Mutating a nanobody against CutA

The target is divalent-cation tolerance protein CutA, from unclassified Candidatus Omnitrophota.

Target sequence: MRFVCVFTTAPQLTFARKLAGLLIEKKLAACVTLIPSVESHYFWKGKKEKSREVQLIIKTTQKQFKKIERFFKKNHPYEVPELIGLPVLSASKNYSSWILSVLSDD

Starting nanobody, numbered sequentially along the chain: EVQLVESGGGLVQAGGSLRLSCAASGSISSAYATGWYRQAPGKQRVVVASIRSDGTPNYSNSVKGRFTISRDNAKNTVYLQMNSLKPEDTAVYYCWLSQGRYGFYWGQGTQVTVSS

The two are predicted to dock like this:
Amino acid sequence: MRFVCVFTTAPQLTFARKLAGLLIEKKLAACVTLIPSVESHYFWKGKKEKSREVQLIIKTTQKQFKKIERFFKKNHPYEVPELIGLPVLSASKNYSSWILSVLSDD
Amino acid sequence: EVQLVESGGGLVQAGGSLRLSCAASGSISSAYATGWYRQAPGKQRVVVASIRSDGTPNYSNSVKGRFTISRDNAKNTVYLQMNSLKPEDTAVYYCWLSQGRYGFYWGQGTQVTVSS
């Protein structure tokens, strides 16, 4: 089973908390960690911009990625949200077992 | 940049109703989503309701069945009809709008006070 960390951002903490709660409730993630104040730098409509955001780090499995993408289309405040999966190279045996037990669809 | 101005707040007795309006300076027809969040004194901000470009609404559990969100693209306005108001609904209510990857805007808020 392949584990991934899925990254997305939200414009404010209240949106990040709502996404995190729903991801856990729907068993799309084993854990969602919030970093409440990050600064994103980018180009938007031809201008260099920056904004304060909340970073979500979603600990889950590769199988959940497409489900998270569909979930974001209905629940994410951004139209084109960040949705990046980073493969987990290694995870401890007990932590891996915990993730699988939480995400079981029995 | 889109500017949003809320109106319709005020003082109301428990069980009463209010309708909030949010006027946008630009066309909301191109907006992906619009909605409301609120913040009570000393409390965290909470999302209240949202409505997508296809008209699909979403509500927090605390307001479901009591509040109705709608959008009128021709008037560039988002509405929140609030019925069966409770003292715990007392907060500043902020309208918000999103479009694209980085367009996220909100207003200065309107105070709603529900007395028991």

All structures here are computer models, and the effects on binding are predicted from them rather than measured.

1. The Y32R mutation, in the nanobody's CDR1 loop, ranks worse than the starting design. The tyrosine lies against target Y78 and E79 and hydrogen bonds to the backbone of K73, while the arginine variant cannot be placed reliably. A positive charge near E79 might look attractive, but this spot seems to prefer a flat ring. The starting design remains the parent, the best design so far and the basis for the next variant.

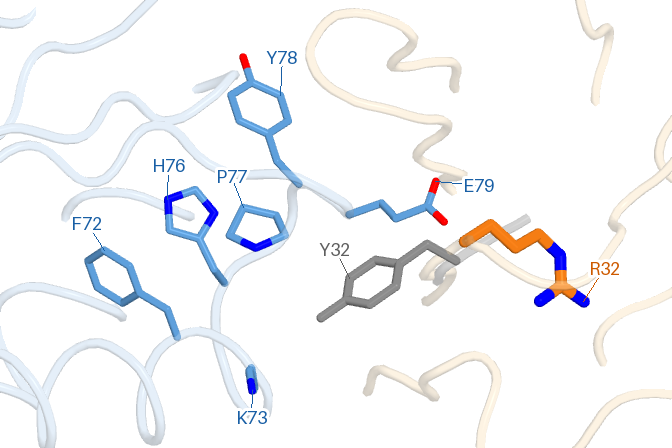
Y32R near target K73, Y78 and E79, with the old side chain gray, the new one orange and target residues blue. In every panel, a dashed line is a polar contact in that particular model; the text follows the consensus of the predictions, so the two can differ.

2. Making R101Y and Y102M together in CDR3 gives a variant that ranks far worse. In the parent, R101 forms salt bridges with target E53 and E82 and a hydrogen bond with T9, while Y102 rests on target Y42 and W44. The variant has no dependable binding geometry. Removing the positive charge beside those glutamates is a plausible cause, though the lost ring at 102 could also matter.

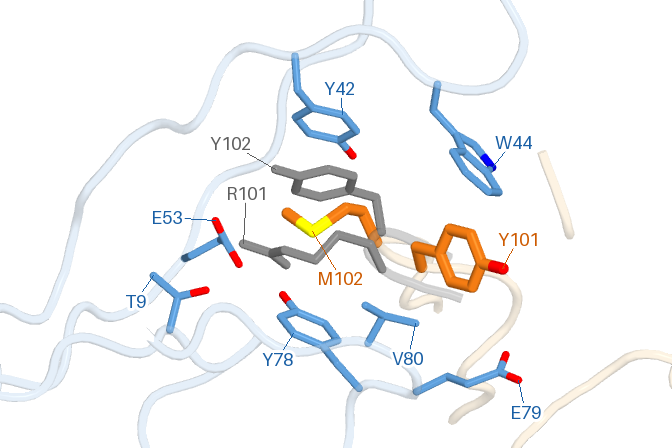
R101Y and Y102M with target T9, Y42, W44 and E53.

3. With S53R in CDR2 and Y102K in CDR3, the design ranks better. The serine had no lasting contact, whereas the new arginine forms a salt bridge with target E79. K102 pairs with target E53, hydrogen bonds to T9 and runs alongside Y42, S51 and Y78.

The lysine thus takes over part of the role of binder R101, which now lies against target Y42 and W44 and bonds to the backbone of V80. Some framework contacts with target T14 disappear. Both mutations put a positive charge beside an acidic residue, so either or both may explain the gain. This variant becomes the parent.

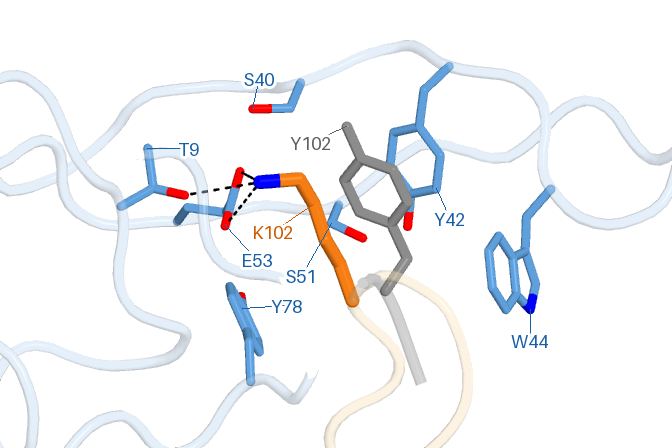
Y102K among target T9, Y42, S51, E53 and Y78.

4. The combination of N58Y in CDR2 with S98L and F104V in CDR3 ranks far worse. Y58 reaches target K18, and L98 touches target P11 and P77 but cannot make the serine's hydrogen bond to the P77 backbone. Where F104 covered target P11, Q12 and F15, the smaller valine reaches only P11. Binder Y37 also loses its hold on Q12 and F15, suggesting that this whole patch loosens.

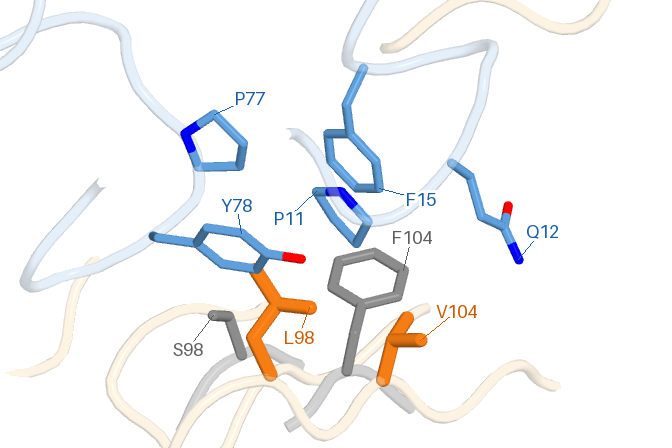
F104V and S98L beside target P11, Q12, F15 and P77.

5. On its own, K102H ranks worse. Histidine settles against target Y42 and W44, much as the original tyrosine did, and gives up the salt bridge to E53 and the hydrogen bond to T9. Being shorter than lysine and mostly uncharged, it is probably a poor partner for the glutamate. This single mutation supports the idea that K102 contributes in its own right.

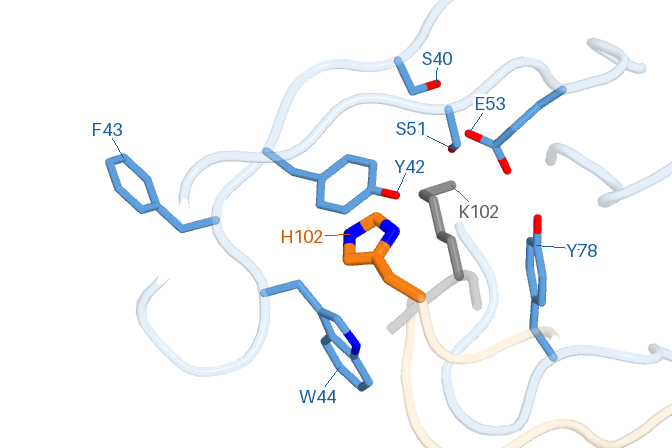
K102H with target Y42, W44 and E53.

6. A variant carrying Y32N and A33W in CDR1, along with K102L, ranks far worse. Its position on the target is uncertain, so only the parent's contacts offer clues. Asparagine removes the ring that meets target P77, Y78 and E79, tryptophan adds bulk where alanine just grazed P77, and leucine cannot pair with target E53. Any of these could be responsible.

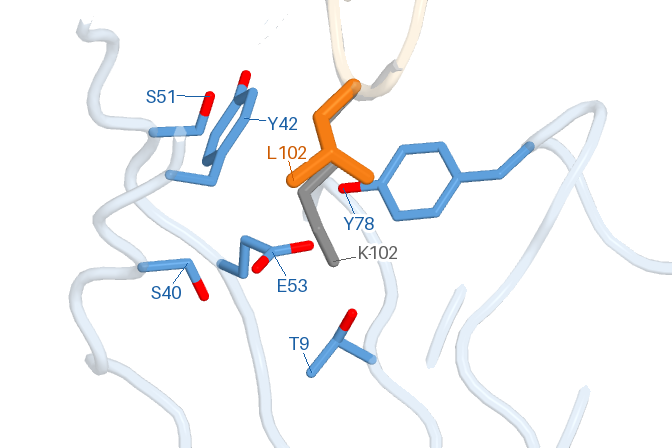
K102L near target T9, Y42, E53 and Y78.

7. Next come Y32I, R53L and F104L, which together rank far worse. The model finds no convincing arrangement for the complex. Binder Y32 and R53 both contact target E79 in the parent, and F104 covers target P11, Q12 and F15. The replacements are all hydrophobic, but that alone apparently cannot substitute for the rings and charge they displace.

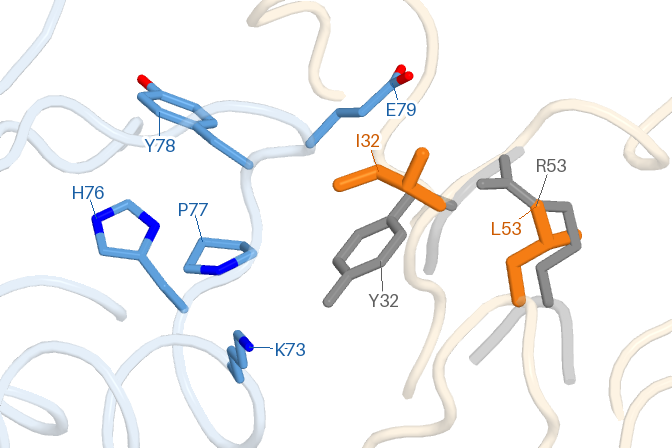
Y32I and R53L beside target P77, Y78 and E79.

8. Pairing Y32D with K102H also ranks far worse, and leaves the binding mode unresolved. The histidine alone was a smaller setback, which points to an added cost from Y32D. Aspartate removes the ring lying along target P77 and Y78 and would bring a negative charge close to E79, where repulsion is likely.

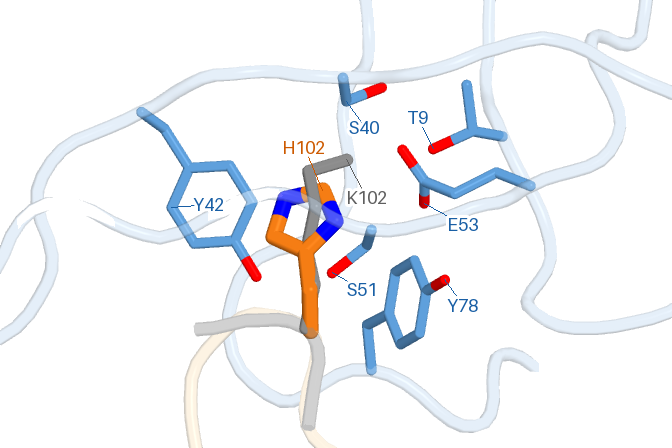
K102H among target T9, S40, Y42 and E53.

9. The CDR3 mutations R101W and K102P rank worse than the parent. Tryptophan contacts target Y42 and Y78 and hydrogen bonds to E53, while proline sits against Y42 and W44. The loop still covers the aromatic surface, but neither position now offers E53 a positive charge. A neutral hydrogen bond may not make up for the salt bridge, and proline may also constrain the loop.

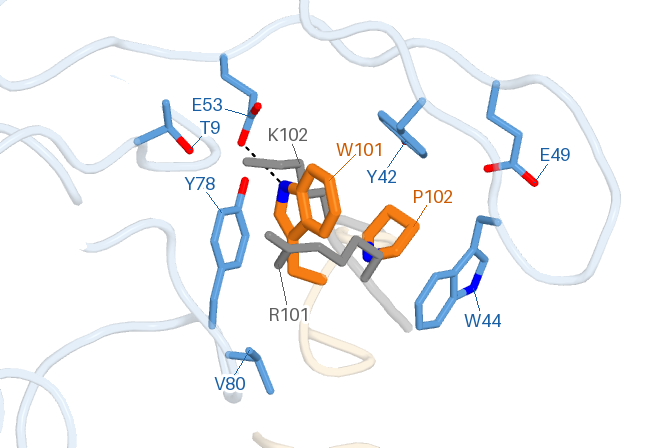
R101W and K102P with target Y42, W44, E53 and Y78.

10. Combining R52K and N58V in CDR2 with R101L produces a variant that ranks better. K52 keeps the arginine's hydrogen bond to the backbone of target K73, adds another to the K74 backbone and leans on that residue. Binder position 58 goes from glancing contacts to nothing persistent.

L101 retains contact with target Y42 and W44 and trades a backbone hydrogen bond to V80 for packing against it. With binder K102 already serving target E53, a nonpolar side chain plausibly suits this surface better than arginine, although no variant isolates that swap. All three mutations pass into the new parent.

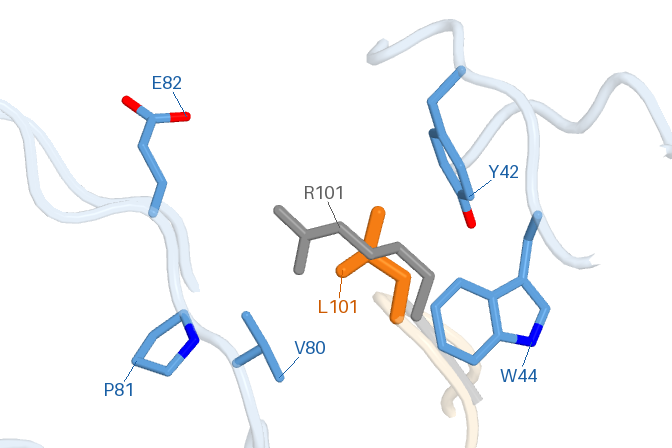
R101L against target Y42, W44 and V80.

11. S98R plus L101F ranks far worse. Locally, little seems amiss: R98 still bonds to the backbone of target P77 and also touches Y78, and F101 meets the same target residues as leucine. The losses appear elsewhere, as binder Y32 lets go of target K73 and P77, and binder Y37 loses its hydrogen bond to target Q12. The larger side chains may be nudging the nanobody out of position.

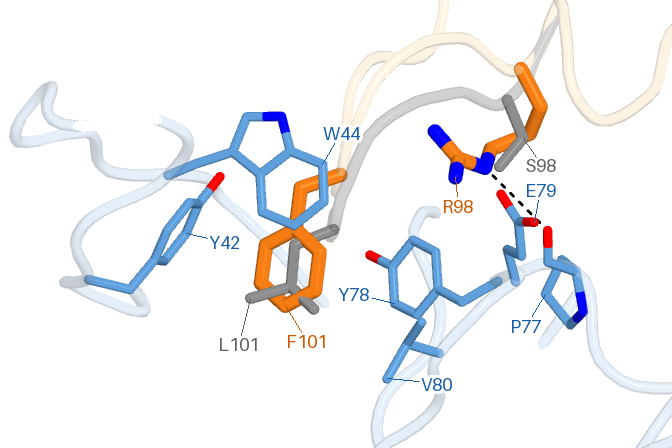
L101F and S98R near target Y42, W44, P77 and Y78.

12. When K102E is joined by F104Y, the design ranks far worse and cannot be positioned with confidence. Glutamate reverses the charge that paired with target E53, probably turning attraction into repulsion. Tyrosine adds a hydroxyl to the ring that meets target P11, Q12 and F15, but its share of the damage is unknown.

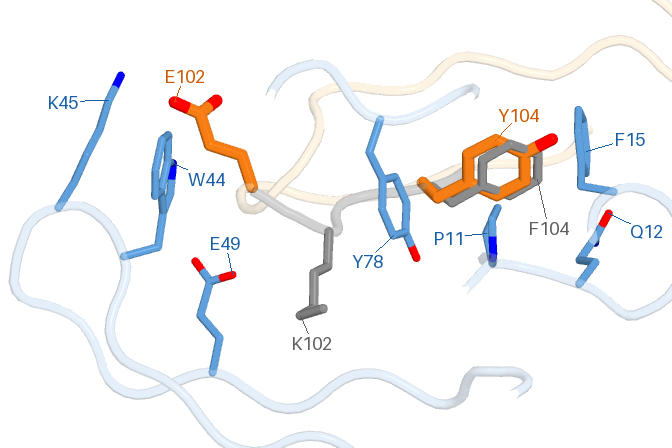
K102E and F104Y laid onto the parent's pose, with target P11, Q12, F15, W44 and E49.

13. The single mutation L101Y ranks worse. Tyrosine touches target Y42, W44 and V80 just as leucine does, and the only contact lost is the hydrogen bond from binder Y32 to the target K73 backbone. The contacts do not clearly explain the result, though a larger, more polar side chain may fit less comfortably.

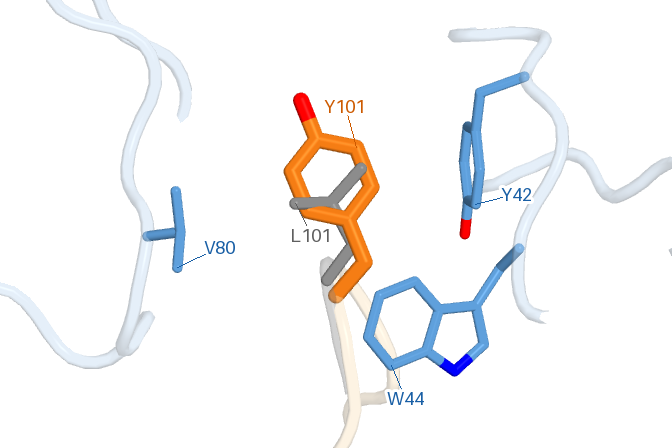
L101Y beside target Y42, W44 and V80.

14. At the same position, L101V ranks worse too. The shorter valine reaches target W44 but no longer Y42 or V80. Elsewhere, binder Y32 loses its bond to target K73 and binder Y37 parts from target F15, although binder R45 gains a backbone hydrogen bond to target T14. Taken with the tyrosine result, this suggests that leucine offers enough reach without excess bulk.

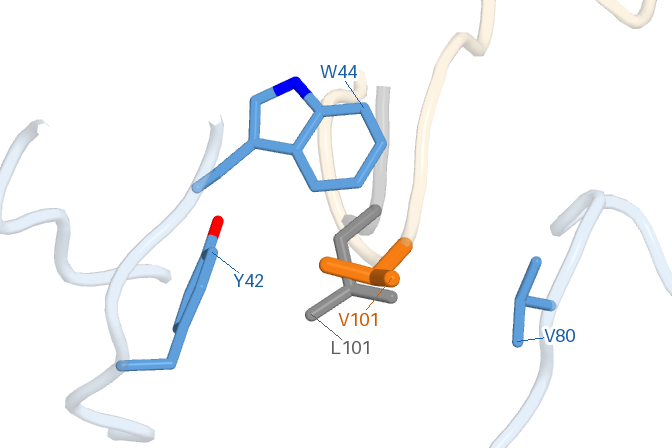
L101V with target Y42, W44 and V80.

15. Together, Y32K, A33G and K102Y rank far worse, with no well-defined complex. Restoring the original tyrosine at 102 removes the partner of target E53, and this time there is no arginine at binder position 101 to fill in. The variant also loses the ring against target P77, Y78 and E79, and glycine may make CDR1 more flexible.

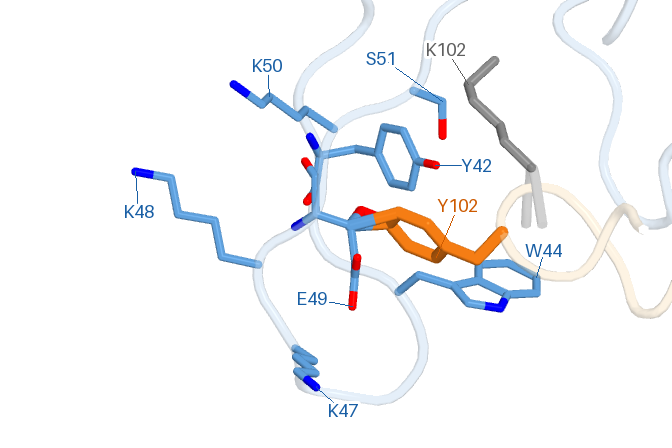
K102Y near target Y42, W44, E49 and S51.

16. The variant with Y32V, W96L and F104Y ranks far worse. In the parent, CDR3 residues W96 and F104 both press against target F15, while Y32 lies along target P77 to E79. No reliable placement emerges after the mutations. Shrinking the aromatic side chains at 32 and 96 could leave gaps in both regions, though the individual effects cannot be separated.

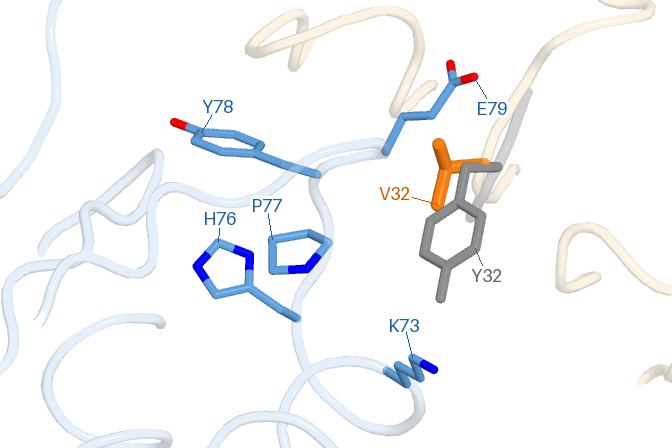
Y32V beside target K73, P77, Y78 and E79.

17. Introducing R53K, S98N and F104L makes the design rank far worse, and its orientation becomes uncertain. Each swap keeps the general chemistry but alters the shape. The parent's salt bridge to target E79, hydrogen bond to the P77 backbone and packing around F15 may depend on a geometry that these near relatives cannot jointly reproduce.

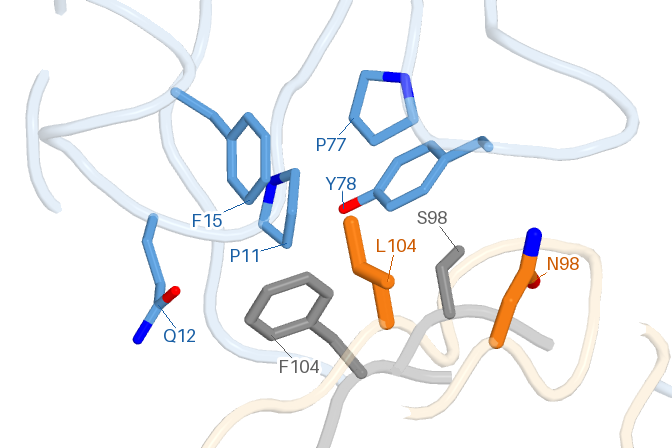
F104L and S98N with target P11, Q12, F15 and P77.

18. With S98F and L101G, the variant ranks far worse, again without a trustworthy model of the complex. Phenylalanine puts a large ring where a small hydroxyl bonded to the backbone of target P77. Glycine removes the side chain that covered target Y42, W44 and V80. Crowding at one site and a gap at the other are both plausible.

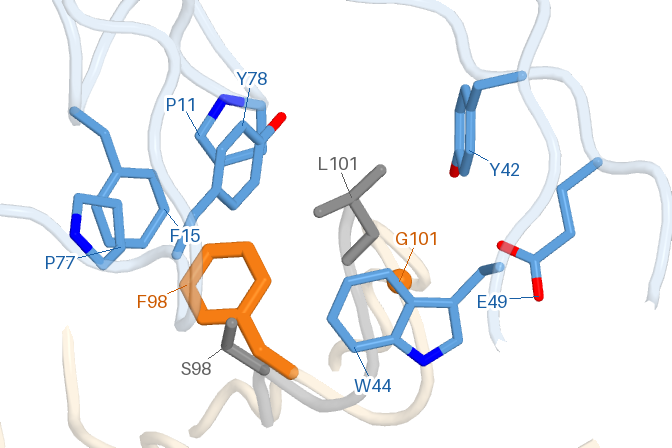
L101G and S98F near target Y42, W44, P77 and Y78.

19. The CDR3 mutation G103K ranks better. Glycine only brushed target Y42, but lysine extends along target E49, forms a salt bridge with it and hydrogen bonds to the backbone of K50. The backbone of binder K102 also gains a hydrogen bond to target S51, and binder W106 meets target Q12. Binder Y32 loses its bond to target K73, so that bond appears dispensable. The gain belongs to this one mutation, probably through its reach to another acidic residue, and it is kept.

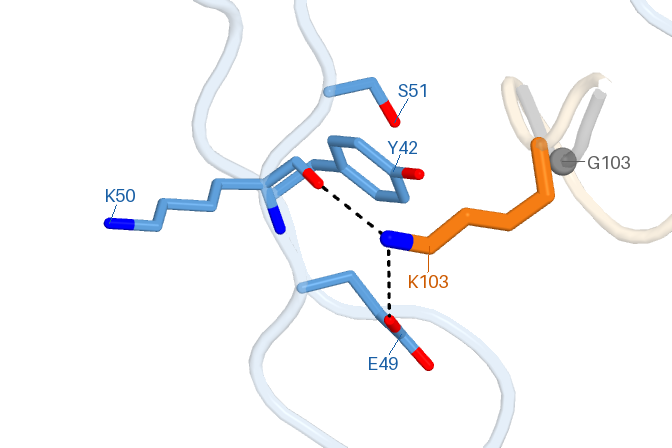
G103K with target Y42, E49, K50 and S51.

The best design overall is variant 19, which carries R52K, S53R, N58V, R101L, Y102K and G103K. It ranks far better than the starting nanobody, and its interface is predicted with confidence.

Final sequence: EVQLVESGGGLVQAGGSLRLSCAASGSISSAYATGWYRQAPGKQRVVVASIKRDGTPVYSNSVKGRFTISRDNAKNTVYLQMNSLKPEDTAVYYCWLSQGLKKFYWGQGTQVTVSS

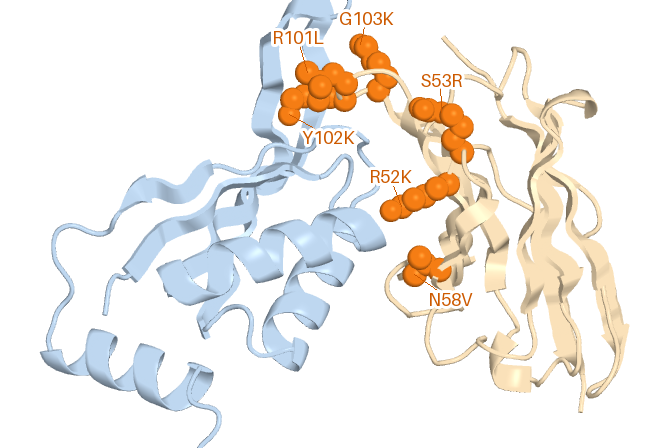
The whole final complex, with the target pale blue, the binder pale orange and side chains that differ from the start as orange spheres.

What does CutA want from a binder? The predictions favor long, positively charged side chains facing its glutamates: binder K102 for target E53, K103 for E49 and R53 for E79. Single mutations support both lysines, while the evidence for R53 comes only from combinations. Beside them, a medium-sized hydrophobic residue at binder position 101 suits target Y42, W44 and V80, with leucine ahead of both valine and tyrosine.

The models also favor keeping the aromatic contacts, with binder Y32 along target P77 to E79, and binder Y37, W96 and F104 gathered around target F15. A small serine at binder position 98 and a lysine at 52 supply hydrogen bonds to the target backbone, and framework residues Q44, R45 and V47 meet the target helix spanning T14 to K18. Of these, only Y32 was mutated alone, so the other preferences are less certain.

For predicted binding, the changes to avoid are acidic residues at binder positions 32 and 102, leaving target E53 without a positive partner, adding bulk at binder position 98, and replacing the rings at 32, 96 and 104 with smaller side chains.